A phenylalanine on one helix of SdaR, the sugar diacid utilization regulator of Enterobacterales, is the landmark of this site. Both helices of a 64-residue minibinder close around it, then continue along a largely hydrophobic surface. All structures and binding changes described here are computational predictions, not experimental observations.

The target sequence: MIEVGSKVQPQRQIYYFREMAMLCLFRVLEDSYMVNFFINNVRQLLEHDSGEVLLDTLSSFIANNAEPGKTSLLLGIHRNTLTYRLQQIKKHIQLDPMVFTDLTQLAVSVHCYRRLNPRQSEWIDSLS

The starting binder: MSEEEKLRRSEEAAEKFVERVKRLVKEAERKAKGGGPFKIFGEYWQLILKAFQEFFREVERIAN

Predicted complex (target, then binder):
């Protein structure tokens, strides 16, 4: 049993059920008419000149537990650039990624959008 | 509490959470028919968020 990650047994349970709850929430919402409320957020974001970059930045921020230092490092950008991009997202779609409840809505929005508008994998499709 | 019992109780909490979300979504859609209702979806989303946060707290309590 891992000591430093050793909140691991309670943290593994917590992590597992958080992931499960997010997946269930995605499934219920993506199968409903209410999904359009969430997809609209991403469509509005993509209307921005840099919409694709903002969407990728948001996705990375969500994937890295909303940790700005980790996110900026992984994206290869300065912390100030990340802060600027998060403010552009807030300005454009009026949801603040730094606010937990808004970020949860954004996470549902990004997931549902990408589920229903998947990036085509040209690499894998060209091999089959 | 054993690890098996913790898992079982967390699964029960998850099932209740999912059932509550499904009910809230159906209610939101029923009340939103007739068009123009992003405000209705926003209100029901707040209820879903509350259920989600309550589930998170319950799972943390069971795990610890």
């Amino acid at each position: 049993m891992i000591e430093v990650g050793s909140k691991v047994q309670p943290q593994r349970q917590i992590y597992y059920f958080r992931e499960m709850a997010m997946l269930c929430l995605f499934r219920v919402l993506e199968d409903s008419y209410m999904v359009n409320f969430f997809i609209n957020n991403v469509r509005q974001l993509l209307e921005h000149d840099s919409g694709e970059v903002l969407l990728d930045t948001l996705s990375s921020f969500i994937a890295n537990n909303a940790e700005p230092g980790k996110t900026s490092l992984l994206l290869g950008i300065h912390r100030n650039t990340l802060t600027y991009r998060l403010q552009q997202i807030k300005k454009h779609i009026q949801l603040d990624p730094m606010v937990f409840t808004d970020l949860t809505q954004l996470a549902v929005s990004v997931h549902c959008y990408r589920r229903l508008n998947p990036r085509q994998s040209e690499w894998i499709d060209s091999l089959s | 509490m054993s690890e098996e019992e913790k898992l079982r109780r967390s699964e029960e909490a998850a099932e209740k959470f999912v059932e509550r979300v499904k009910r809230l979504v159906k209610e939101a859609e029923r009340k939103a028919k007739g068009g123009g209702p992003f405000k209705i979806f926003g209100e029901y989303w707040q209820l879903i968020l509350k259920a989600f946060q309550e589930f998170f707290r319950e799972v943390e309590r069971i795990a610890n």

## Phenylalanine 38 to asparagine

Phe38, on the binder's second helix, rests against target Phe37 and Asn40. Does changing it to asparagine gain affinity?

Yes, predicted affinity improves, and the edit is carried forward. Asn38 only grazes target Phe37, and binder Ala63 loses target Gln13, so the contacts do not explain the gain.

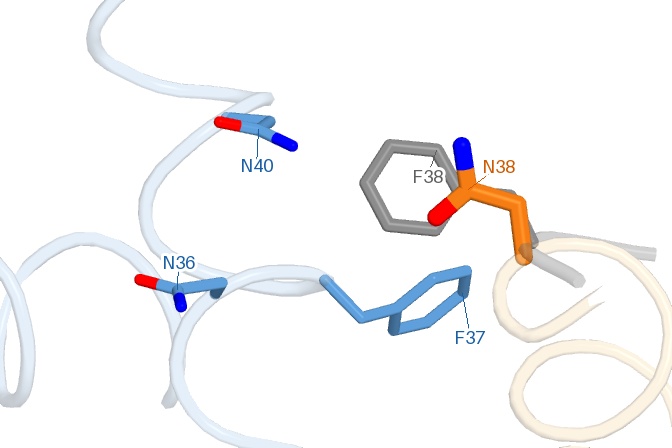
Phenylalanine 38 to asparagine, with the old side chain gray, the new one orange, and target Asn36, Phe37 and Asn40 blue. Here and below, any dashes link polar atoms that lie close in one sampled model; only those that persist from model to model count as bonds in the text.

## Valine 18 to alanine

Val18, on the binder's first helix, touches target Cys24. True or false: with alanine here, the candidate binds less well than the best design so far?

False; predicted binding is about the same, and valine stays. Ala18 hardly reaches Cys24, which suggests that this contact contributes little.

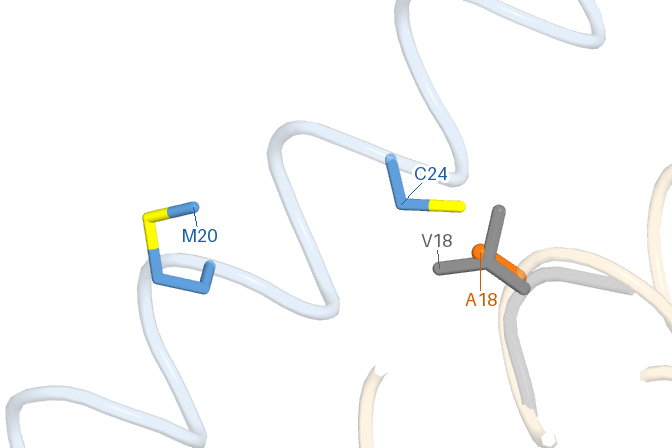
Valine 18 to alanine, beside target Met20 and Cys24.

## Lysine 22 to alanine

One turn along, binder Lys22 lies against target Val28. Is binding up, down or flat with alanine?

Far down, in the prediction. Ala22 only brushes Val28, and contacts with target Phe17, Met20 and Cys24 slip elsewhere. Lysine's long hydrocarbon stem may help seat the helix.

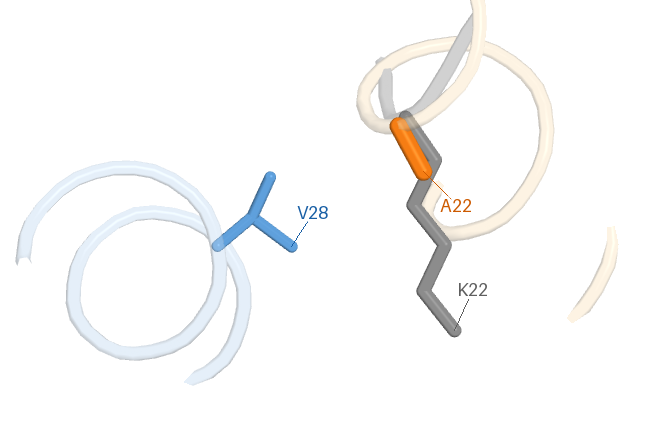
Lysine 22 to alanine, beside target Val28.

## Serine 10 to tyrosine

Ser10, early in the binder's first helix, hydrogen-bonds to target Gln13 and touches target Phe17. Does tyrosine raise affinity?

No, predicted affinity falls. Tyr10 keeps both interactions and adds packing against Gln13, but binder Glu11 and Ala14 lose target Phe17. The bulky ring may displace its neighbours.

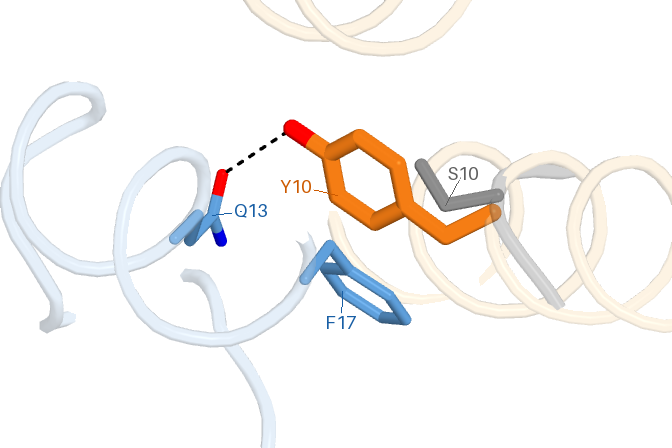
Serine 10 to tyrosine, with target Gln13 and Phe17.

## Serine 10 to glutamine

Glutamine offers a flexible polar replacement for the same serine, next to target Gln13 and Phe17. True or false: this edit weakens binding?

True, the candidate is predicted to bind less well. Gln10 preserves the local contacts, yet binder Val59 and Ala63 lose target Ile14, and Ala63 also loses target Pro10. A longer side chain may shift this end of the binder.

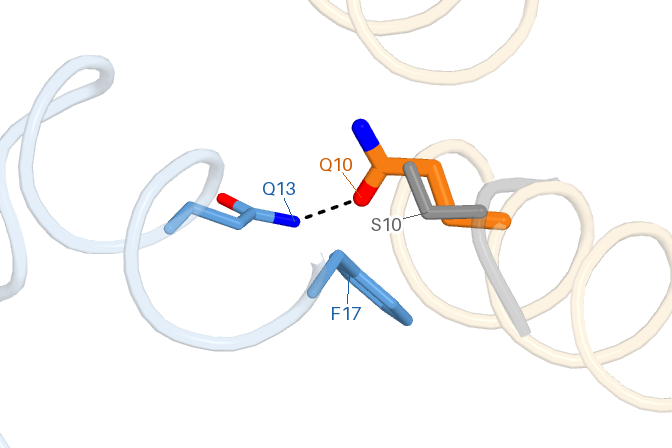
Serine 10 to glutamine, with target Gln13 and Phe17.

## Valine 21 to glutamate

Val21, in the binder's first helix, sits against target Leu25 and Val28. Does glutamate send binding up or down, or leave it flat?

Predicted binding drops steeply. The candidate cannot be placed reliably on the target, so its contacts are unknown. The likely cost is burying a charge among hydrophobic side chains that cannot replace the water around it.

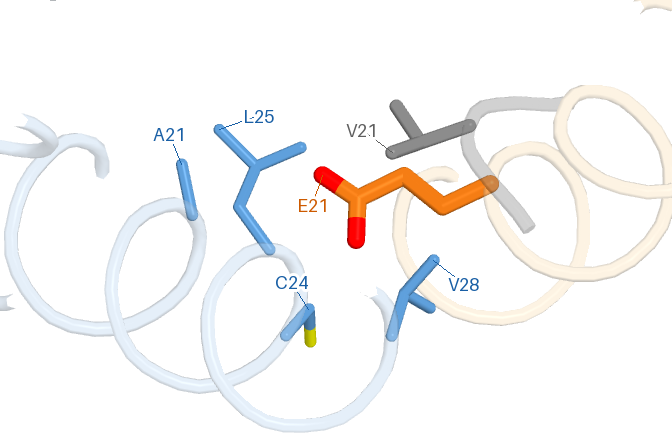
Valine 21 to glutamate, among target Ala21, Cys24, Leu25 and Val28.

## Tryptophan 45 to asparagine

Trp45, on the binder's second helix, nestles among target Leu29, Phe37, Phe38, Thr104 and Gln105, and hydrogen-bonds to the last. Is asparagine an affinity gain?

No, computed affinity is far lower, and no dependable bound structure emerges. Asparagine can form hydrogen bonds, but is probably too small and polar to bridge these target helices as the indole ring does.

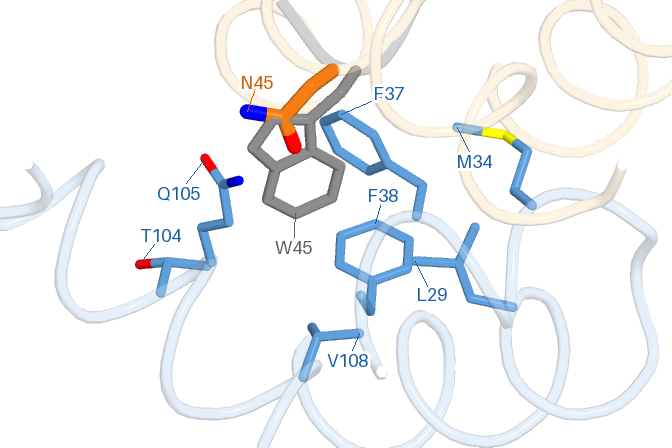
Tryptophan 45 to asparagine, laid onto the earlier design's pose, with target residues including Leu29, Phe37, Phe38 and Gln105.

## Alanine 14 to leucine

Ala14, on the binder's first helix, touches target Phe17. True or false: leucine here leaves binding weaker than in the best design so far?

False; predicted binding improves, and Leu14 is carried forward with Asn38. It reaches target Met20 and Ala21, while binder Leu7 picks up target Gln13. Leucine seems to fill hydrophobic space that alanine leaves empty, outweighing some packing lost nearby.

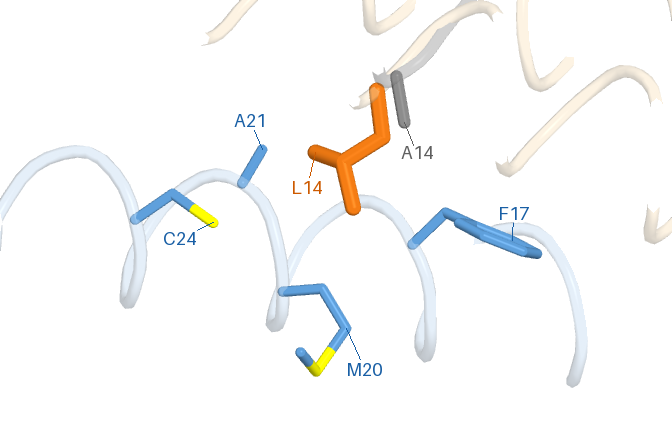
Alanine 14 to leucine, with target Phe17, Met20, Ala21 and Cys24.

## Isoleucine 48 to glycine

Ile48, on the binder's second helix, leans on target Met34. Up, down or flat: where does glycine take binding?

Down, by the model's estimate. Gly48 makes no lasting target contact, and a new one between binder Gln53 and target Phe100 does not compensate. Both lost packing and glycine's tendency to loosen helices could contribute.

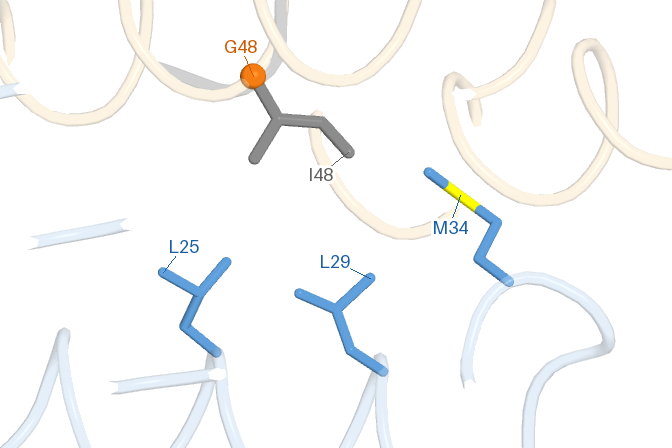
Isoleucine 48 to glycine, near target Leu25, Leu29 and Met34.

## Phenylalanine 41 to tyrosine and tryptophan 45 to phenylalanine

Binder Phe41 touches target Tyr33, Met34 and Phe37, while Trp45, a turn away, fills its pocket and bonds to target Gln105. Does this pair of aromatic swaps improve affinity?

No, it lowers predicted affinity. Tyr41 gives up target Tyr33. Phe45 gains target Val108 but loses Leu25, Leu29, Phe37 and the hydrogen bond. The smaller ring may fill the pocket poorly, though either edit could be responsible.

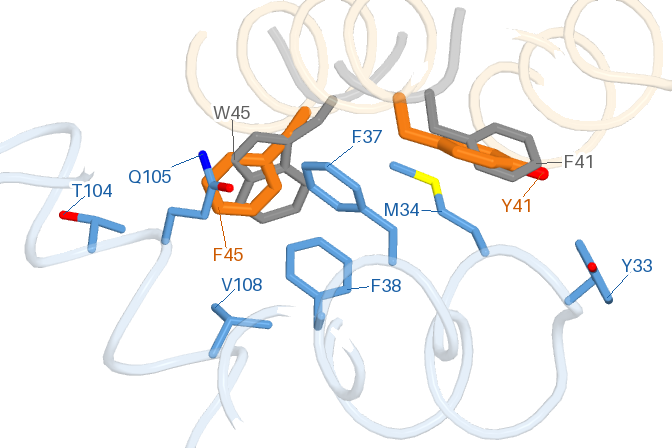
Phenylalanine 41 to tyrosine and tryptophan 45 to phenylalanine, with target residues including Tyr33, Phe37, Gln105 and Val108.

## Glutamate 29 to isoleucine and isoleucine 48 to tryptophan

Glu29, late in the binder's first helix, touches target Tyr33 and hydrogen-bonds to its backbone, while binder Ile48 meets target Met34. True or false: these edits together weaken binding?

True, and the predicted loss is large, leaving no trustworthy bound arrangement. Isoleucine's side chain cannot make that hydrogen bond, and tryptophan may crowd Met34, but their effects cannot be separated.

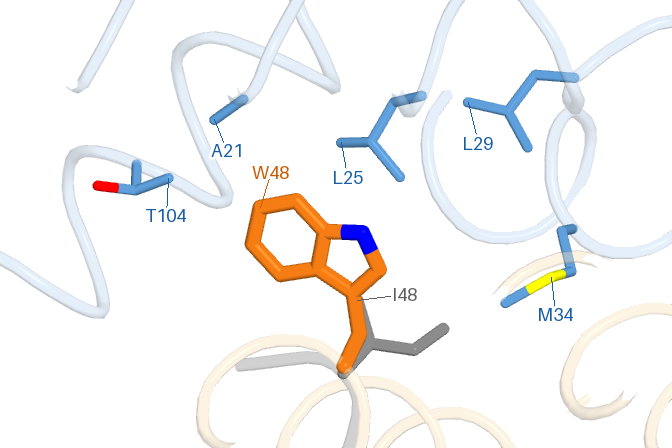
Isoleucine 48 to tryptophan, with target Ala21, Leu25, Leu29, Met34 and Thr104.

## Phenylalanine 52 to alanine

Phe52, on the binder's second helix, contacts target Ala21, Met22, Leu25, Phe100 and Thr104. Is binding up, down or flat with alanine?

Roughly flat in the prediction, so phenylalanine stays. Ala52 holds no stable target contact. Binder Trp45 gains target Val108 but loses Leu29, Phe37 and its Gln105 hydrogen bond, while binder Glu29 gains a bond to the backbone of target Met34. These shifts do not clearly explain why the ring is dispensable.

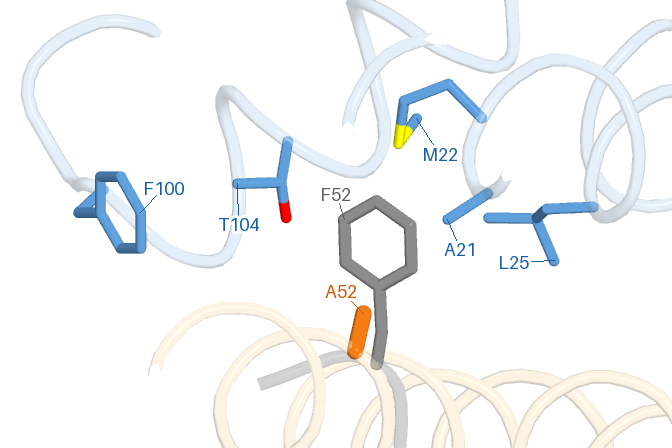
Phenylalanine 52 to alanine, among target Ala21, Met22, Leu25, Phe100 and Thr104.

## Leucine 14 to glycine

Binder Leu14 covers target Met20 and Ala21. Does glycine bring a gain in affinity?

No, modelled affinity falls sharply. Gly14 has no persistent contact with the target. Leucine outranks both alanine and glycine, consistent with a need for hydrophobic bulk here, and glycine may also destabilize the helix.

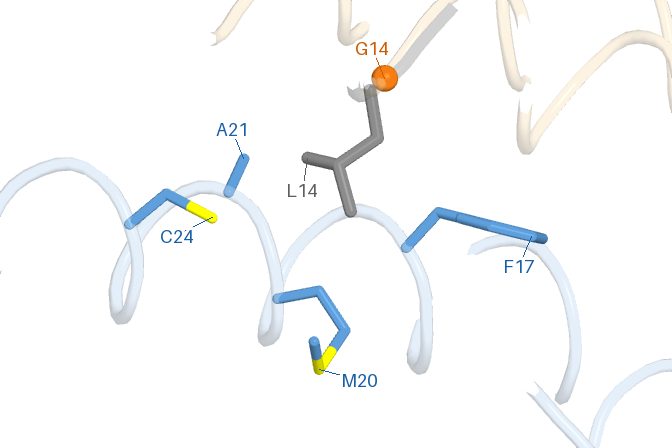
Leucine 14 to glycine, with target Phe17, Met20, Ala21 and Cys24.

## Serine 10 to valine

Binder Ser10 still bonds to target Gln13 and touches target Phe17. True or false: with valine, the candidate falls behind the best design so far?

True, it is expected to bind less well. Val10 keeps Phe17 but loses the hydrogen bond, and the second helix sheds contacts with target Pro10 and Ile14. Since tyrosine and glutamine keep the bond and also fare worse, serine's small size probably matters.

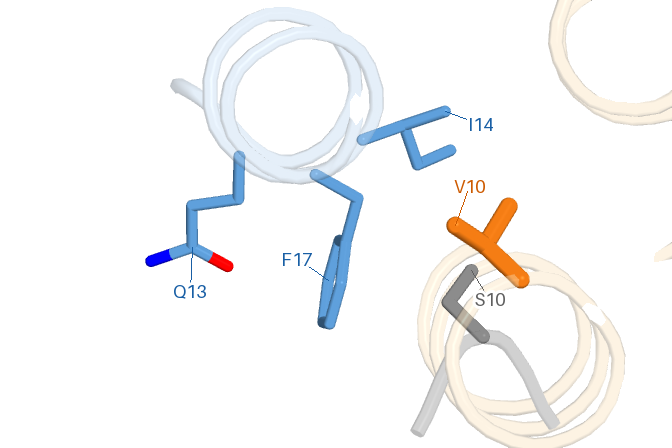
Serine 10 to valine, with target Gln13, Ile14 and Phe17.

## Glutamate 15 to aspartate and phenylalanine 56 to leucine

Glu15, on the binder's first helix, has no regular target partner. Phe56, on the second, lies against target Arg18 and Phe100, with a backbone hydrogen bond to Arg18. Up, down or flat after both edits?

Predicted binding goes up, and both are carried forward. Asp15 likewise has no regular partner, and Leu56 keeps both packing contacts without the hydrogen bond. Leucine may fit more easily, but the contacts do not explain the gain, and neither edit is tested alone.

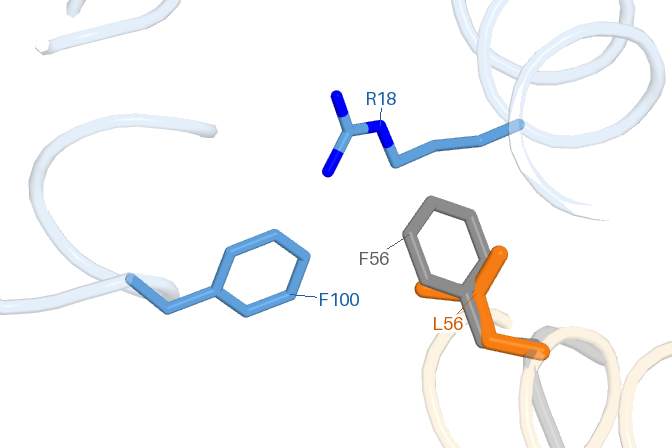
Phenylalanine 56 to leucine, with target Arg18 and Phe100.

## Lysine 22 to arginine

Binder Lys22 still rests on target Val28. Does arginine increase affinity?

No, predicted affinity is essentially unchanged, and lysine stays. Arg22 also lies against Val28. Given alanine's result, this position seems to need a long side chain, although the shared positive charge could also matter.

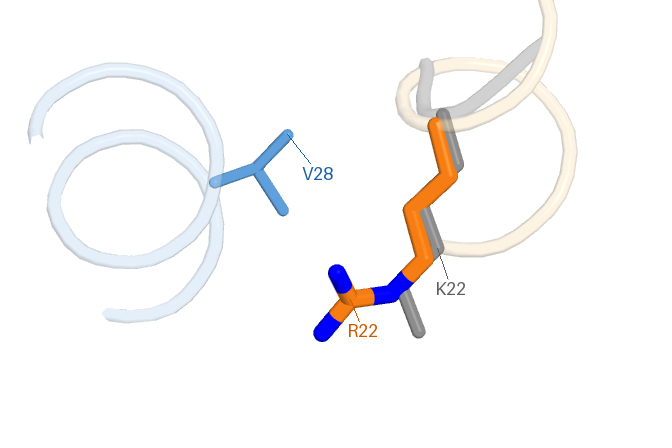
Lysine 22 to arginine, beside target Val28.

## What the target asks of a binder

The best design overall combines phenylalanine 38 to asparagine, alanine 14 to leucine, glutamate 15 to aspartate and phenylalanine 56 to leucine. It is predicted to bind far better than the start, with a confidently modelled interface.

Its sequence: MSEEEKLRRSEEALDKFVERVKRLVKEAERKAKGGGPNKIFGEYWQLILKAFQEFLREVERIAN

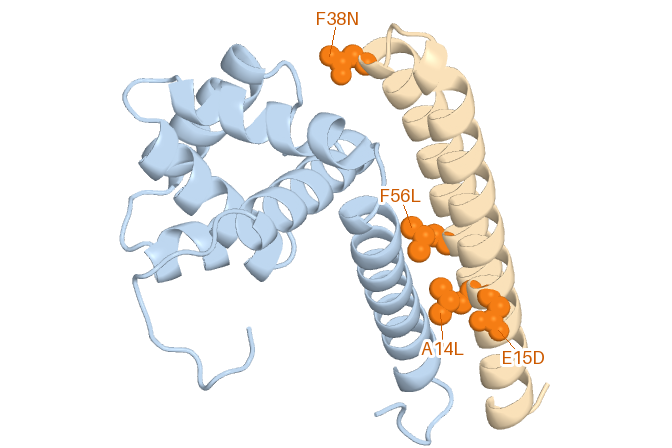
The whole final complex, with the target pale blue, the binder pale orange and side chains that differ from the start as orange spheres.

The predictions favor a hydrophobic face shared by both binder helices. On the first, they favor leucine at 14 against target Phe17, Met20 and Ala21, and nonpolar valine at 21 against target Leu25 and Val28. Flanking these are a small serine at 10, bonded to target Gln13, and a long lysine or arginine at 22, across target Val28. On the second helix, they favor tryptophan at 45 in the pocket lined by target Phe37, Phe38 and Gln105, and isoleucine at 48 on target Met34.

Aromatic bulk is not favored everywhere: binder position 38 does better with asparagine, 52 tolerates alanine, and 56 does well with leucine alongside Asp15. Binder Glu29 and Phe41 are reasonable to keep, though neither is tested alone. The predictions argue against glutamate at binder position 21, larger residues at 10, short ones at 22 or 45, and glycine at 14 or 48.